Scientist: The target is a bacterial DUF4325 domain-containing protein: MAVLPMLKINIKKEFREDYLSRAAGEKLRSKILEARQRGERVELDFSGVTIASVSFFDEGIAKLAEQGWTKKKFEESVHLKDLQARDKILLQEICENRGLV

The starting minibinder is: MAYTLGDARTLARAAERGVEMVRNNRRMREGKEEMIEKFRDLERATLRLIRRYERGEIDDEEADRLIDRYDGEVAAFTRLIQ

Modelled complex:
Amino acid sequence: MAVLPMLKINIKKEFREDYLSRAAGEKLRSKILEARQRGERVELDFSGVTIASVSFFDEGIAKLAEQGWTKKKFEESVHLKDLQARDKILLQEICENRGLV
Amino acid sequence: MAYTLGDARTLARAAERGVEMVRNNRRMREGKEEMIEKFRDLERATLRLIRRYERGEIDDEEADRLIDRYDGEVAAFTRLIQ
């Protein structure tokens, strides 16, 4: 199987623990959209990070719904690596709140 | 509003889950009751914020500010108990 081009983003390195904010979310969303425009998938590596932030997930991921993204398009475009179970629940709820379904 | 009311309700649930996380944390030997109370305070504050907004007692900008502040606090406490 051919491996699709993939941009790898390590969340801890990219944003540091103290800056998982709305601004960090905006930056993340831009990177996802730019990668999609280039025909690349994105791996988000959450190793060593507890997100727990509504604003980060809302601005960074759920607001992709404003670009017409569905849950299917998100799952095709973005791989979530090592996301903690409670953060996965949080992200799912926030995506539902914005209609990323 | 920059947030939705669904986001505020999600935040209240996240604070409630924080109580459960503390209760279930077998590594945490001391300070459990204090941390539980911090999460309960945040849950109560968030639910009050939702009620006040629905009653028209606070506007969009104030609601956004409070949600953002409480979100930061829930995240910070959650990281402390990891």

All structures and binding outcomes here are computed, not measured.

The first trial is p.Asp71Tyr. In the binder's third helix, Asp71 hydrogen-bonds to target Ser53, Ser55 and the backbone of Val54 and Ser55. Is the predicted binding stronger or weaker?

Colleague: Much weaker, with no reliable docking. A bulky ring probably cannot replace a small carboxylate holding several hydrogen bonds. The starting design remains our template, the best so far.

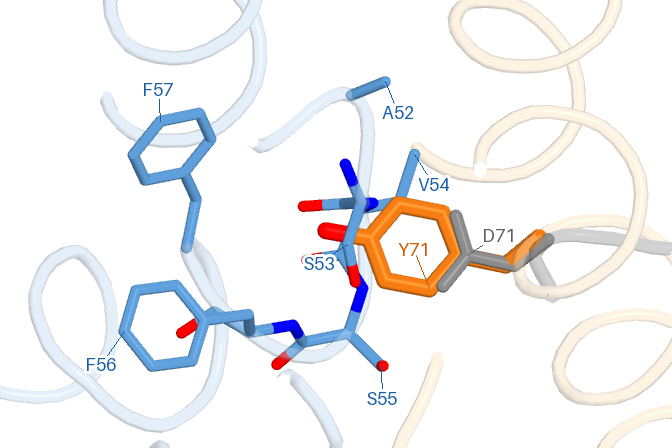
p.Asp71Tyr overlaid on the earlier pose near Ser53, Val54 and Ser55, with old side chain gray, new orange and target residues blue. Throughout, dashed lines are the polar contacts of just the one model drawn; the text goes by what most predictions agree on, which may be fewer bonds.

Scientist: Binder Arg79, also in helix 3, lies against target Leu20 and Thr50 and hydrogen-bonds to the Thr50 and Ile51 backbone. Does p.Arg79Phe undermine the template's predicted binding?

Colleague: Yes, severely. Phenylalanine only grazes target Tyr19, while binder Asp71 and Ala75 lose contacts too. The rigid ring seems to fit this loop poorly.

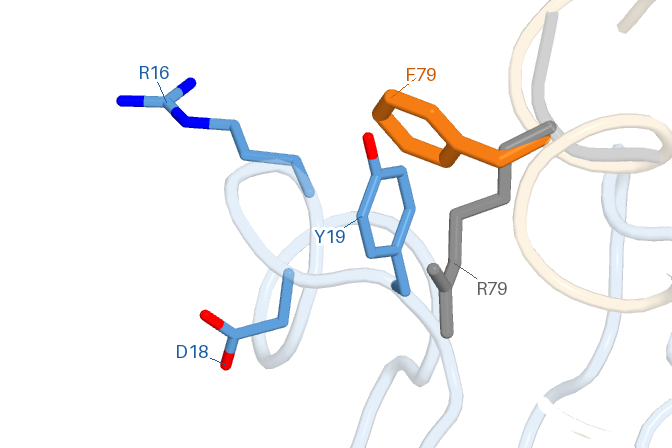
p.Arg79Phe near target Arg16, Asp18 and Tyr19, with the old binder overlaid on the new pose.

Scientist: Leu11, in the binder's first helix, rests on target Val54. Estimate whether p.Leu11Phe improves, impairs or maintains binding.

Colleague: It likely impairs it greatly, and no dependable pose emerges. Both residues are hydrophobic, so size or shape is the probable problem.

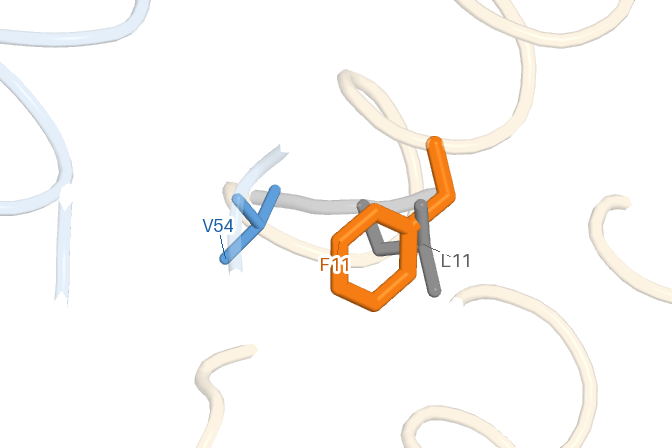
p.Leu11Phe beside target Val54.

Scientist: Is complex formation predicted to be favoured by p.Asp71Met + p.Gln82Asn? Asp71 bonds around target Ser53 and Ser55, and the binder's terminal Gln82 touches and hydrogen-bonds to target Thr50.

Colleague: Strongly disfavoured, with no trustworthy placement. Methionine cannot reproduce the aspartate's bonds, a plausible cause, though the substitutions aren't separated here.

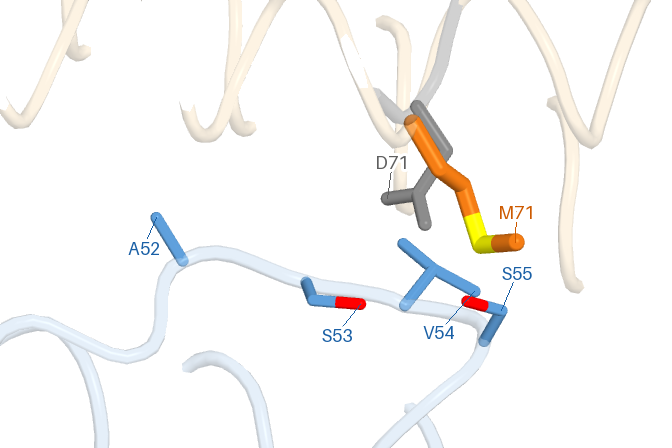
p.Asp71Met overlaid on the earlier pose near target Ser53, Val54 and Ser55.

Scientist: Binder Thr10, in helix 1, contacts target Glu93 and hydrogen-bonds to Asn97. What's the computed outcome of p.Thr10Pro?

Colleague: A large reduction, leaving the pose uncertain. Proline lacks both the hydroxyl and a backbone NH, so it probably distorts the helix too.

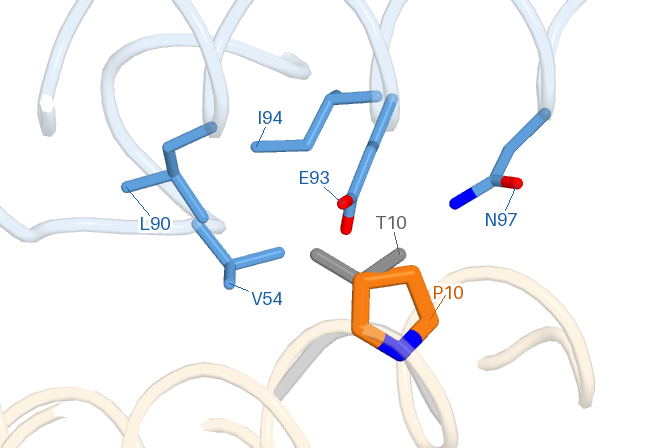
p.Thr10Pro overlaid on the earlier pose near target Glu93 and Asn97.

Scientist: In the same helix, Thr4 skims target Asn97 and Arg98. Binder Asp7 touches target Val54, bonds to Asn97 and sits near the like-charged Asp58. Would p.Thr4Ser + p.Asp7Glu lose grip?

Colleague: Yes, its predicted grip loosens sharply, with no settled pose. Glutamate might push negative charge nearer target Asp58, but either substitution could be responsible.

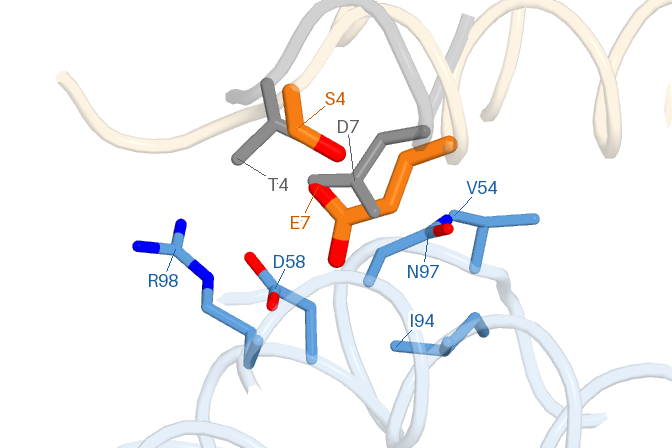
p.Thr4Ser + p.Asp7Glu near target Val54, Asp58, Asn97 and Arg98.

Scientist: Back to binder Arg79, with its packing and backbone bonds around target Thr50. Is p.Arg79Ile modelled as stronger or weaker?

Colleague: Neither, so the template stays. Isoleucine loses the bonds but still packs against target Leu20 and Thr50, and binder Tyr3 gains a hydrogen bond to target Ser55. Packing may be what matters most here.

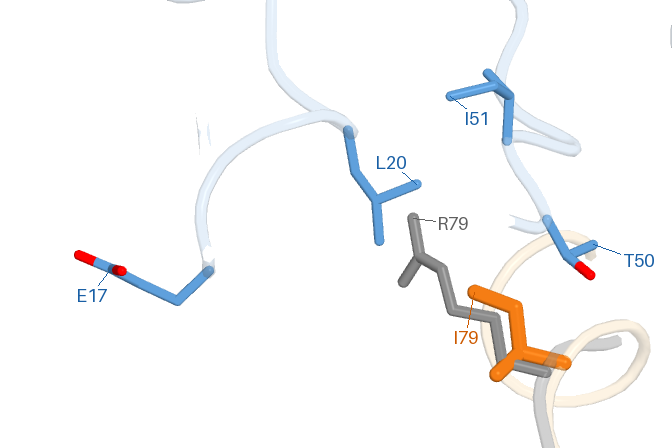
p.Arg79Ile near target Leu20, Thr50 and Ile51.

Scientist: Binder Arg17, in helix 1, forms a salt bridge with target Glu93. Does p.Arg17Glu undermine the template?

Colleague: No, it keeps pace in the predictions, but isn't adopted. Glutamate pairs with target Arg86 instead, so either charge apparently finds a partner.

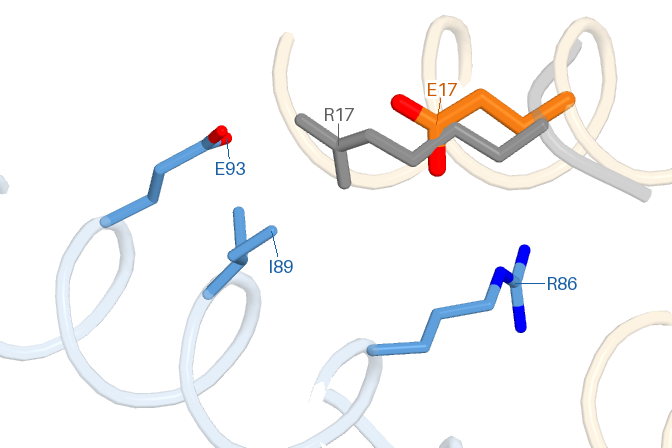
p.Arg17Glu near target Arg86, Ile89 and Glu93.

Scientist: Estimate the effect of p.Asp71Glu, which keeps the carboxylate that bonds to target Ser53, Ser55 and the nearby backbone.

Colleague: It likely impairs binding badly, and docking becomes unreliable. One extra methylene seems enough to misplace the carboxylate, so charge alone appears insufficient.

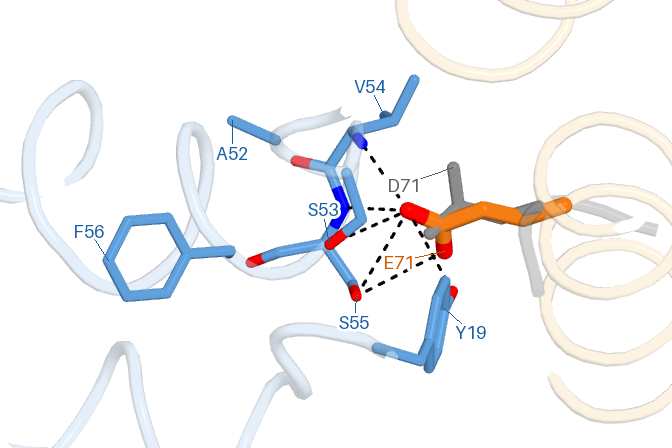
p.Asp71Glu near target Ser53, Val54 and Ser55.

Scientist: Binder Gln82 touches and hydrogen-bonds to target Thr50. Is the modelled complex favoured or disfavoured by p.Gln82Val?

Colleague: Favoured, and this becomes the template. Valine gives up the hydrogen bond but keeps the packing. A compact nonpolar group may suit the threonine's methyl, though the contacts alone don't explain the gain.

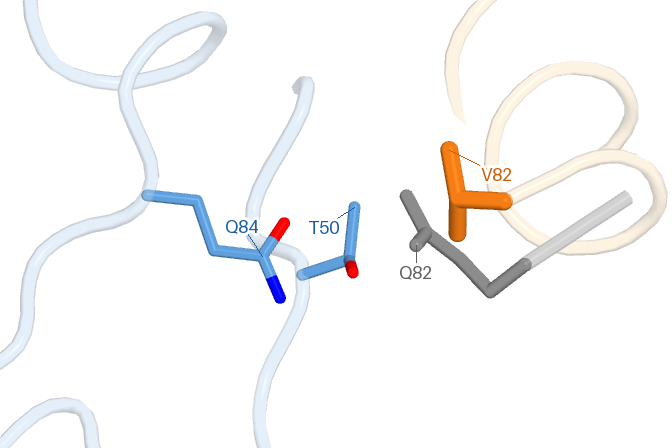
p.Gln82Val near target Thr50 and Gln84.

Scientist: Binder Arg17 now bridges to target Glu93 near the like-charged Arg86, and Asp71 keeps its serine and backbone bonds. What's the predicted outcome of p.Arg17His + p.Asp71Met?

Colleague: A steep reduction, without a credible pose. Every Asp71 replacement so far fares badly, which points to methionine, but histidine's share is unknown.

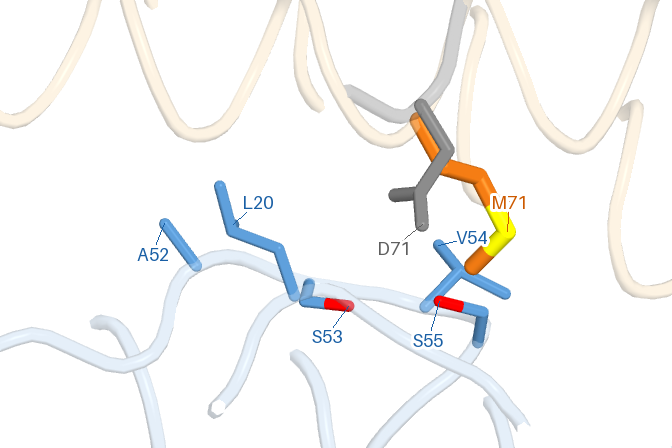
p.Asp71Met overlaid on the earlier pose near target Ala52, Ser53, Val54 and Ser55.

Scientist: At the start of helix 1, binder Ala2 has a backbone hydrogen bond with target Arg98. Would p.Ala2Met lose grip?

Colleague: No, its computed grip stays about the same, and so does the template. Methionine keeps that bond and reaches target Arg22, while binder Leu11 loses contact with target Val54. The changes may cancel.

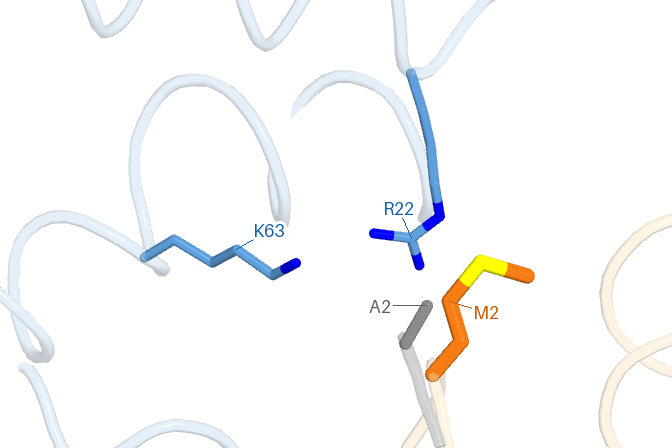
p.Ala2Met near target Arg22 and Lys63.

Scientist: Further along that helix, Met21 leans on target Arg86. Is p.Met21Asp expected to bind more strongly or more weakly?

Colleague: Neither, and we keep the template. Aspartate forms a salt bridge with Arg86, while binder Arg79 loses a contact with target Tyr19. The ion pair may be worth little more than the packing it replaces.

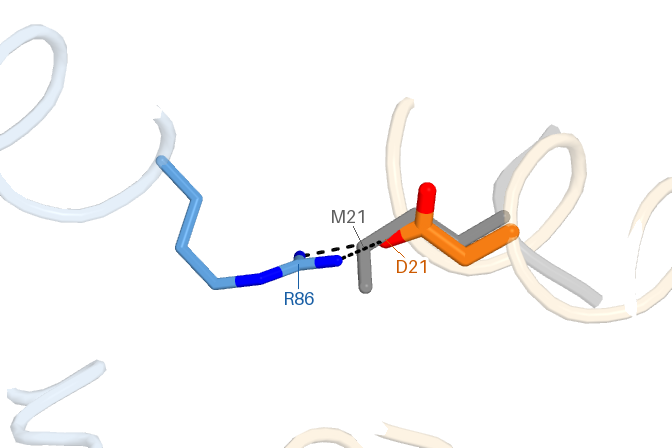
p.Met21Asp beside target Arg86.

Scientist: In this template, Arg79 packs against target Tyr19, Leu20 and Thr50 and bonds to the Thr50 and Ile51 backbone. Does p.Arg79Gln undermine predicted binding?

Colleague: Yes, it does. Glutamine keeps the Thr50 backbone bond but loses the packing, and a new bond from binder Tyr3 to target Ser55 doesn't compensate. Alongside isoleucine and phenylalanine, this suggests the position needs well-fitting nonpolar contact.

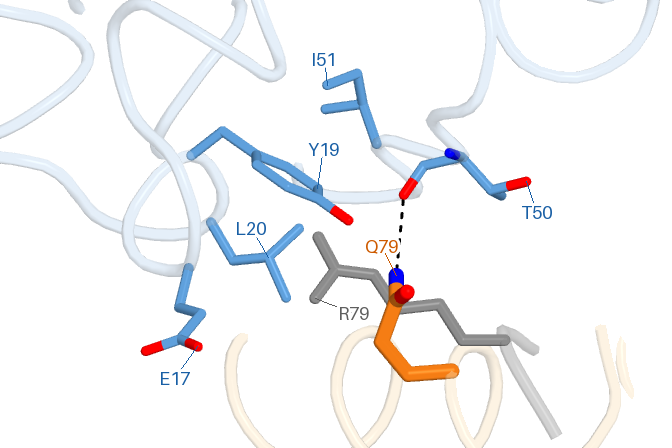
p.Arg79Gln near target Tyr19, Leu20, Thr50 and Ile51.

Scientist: Binder Asp7 contacts target Val54 and Asn97 near Asp58, and Ala14, also in helix 1, has a backbone hydrogen bond with target Arg86. Estimate the effect of p.Asp7Gln + p.Ala14Asn.

Colleague: It likely improves binding, giving a new template. Gln7 hydrogen-bonds to target Arg22 and packs against Val54 and Asp58. Asn14 bonds to the target's Ala52 backbone and touches Leu90. Binder Asp68 gains a salt bridge with target Arg22, Tyr3 shifts from target Val54 and Ser55 to Arg98, and Ala2 loses its bond. Relieved charge repulsion and new hydrogen bonds may both help, but neither substitution can take sole credit.

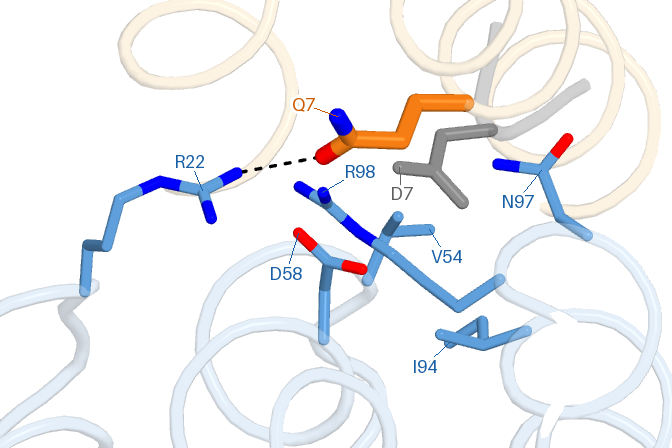
p.Asp7Gln near target Arg22, Val54, Asp58 and Asn97.

Scientist: Binder Ala2 now just brushes target Asn97. Is complex formation favoured by p.Ala2Gln?

Colleague: It is predicted to be essentially unaffected, so the template stands. Glutamine finds no lasting partner, suggesting this position is peripheral.

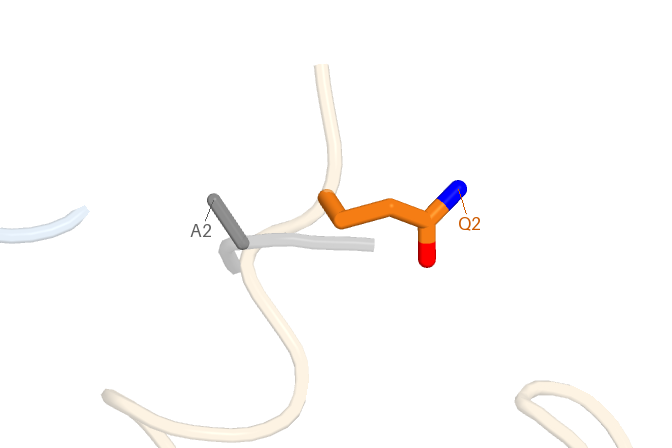
p.Ala2Gln, with no target residue close enough to draw.

Scientist: Binder Asp68, in helix 3, packs and forms a salt bridge with target Arg22, and hydrogen-bonds to Ser55. What's the modelled outcome of p.Asp68Val?

Colleague: A large reduction. Valine still touches Arg22 but makes neither polar interaction. Binder Gln7 also loses target Asp58, and Arg79 loses Thr50, so the carboxylate probably helps seat both helices.

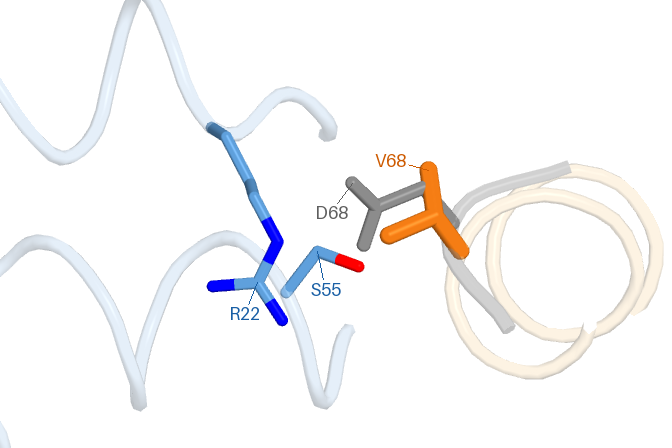
p.Asp68Val near target Arg22 and Ser55.

Scientist: Which design comes out best overall?

Colleague: The one carrying p.Asp7Gln + p.Ala14Asn + p.Gln82Val, predicted with a confident interface to bind far better than the start: MAYTLGQARTLARNAERGVEMVRNNRRMREGKEEMIEKFRDLERATLRLIRRYERGEIDDEEADRLIDRYDGEVAAFTRLIV

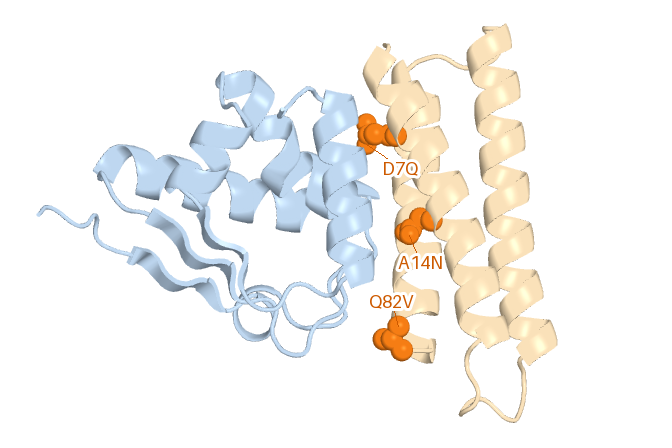
The final complex, with target pale blue, binder pale orange and side chains differing from the start as orange spheres.

Scientist: What does this target want from a binder?

Colleague: The predictions favour two helices meeting the target's Thr50 to Ser55 stretch. In binder helix 3, they favour aspartate at 71 for the serines and backbone, and at 68 for Arg22 and Ser55. Position 79 suits arginine or isoleucine packing against target Leu20 and Thr50, and 82 suits valine. In helix 1, they favour leucine at 11 against target Val54, and the neutral amides Gln7 and Asn14 as a pair. Binder positions 2, 17 and 21 tolerate the single substitutions tried.

They argue against lengthening or replacing Asp71, removing Asp68's carboxylate, phenylalanine at 11 or 79, glutamine at 79, proline within helix 1 and, less certainly, negative charge near target Asp58.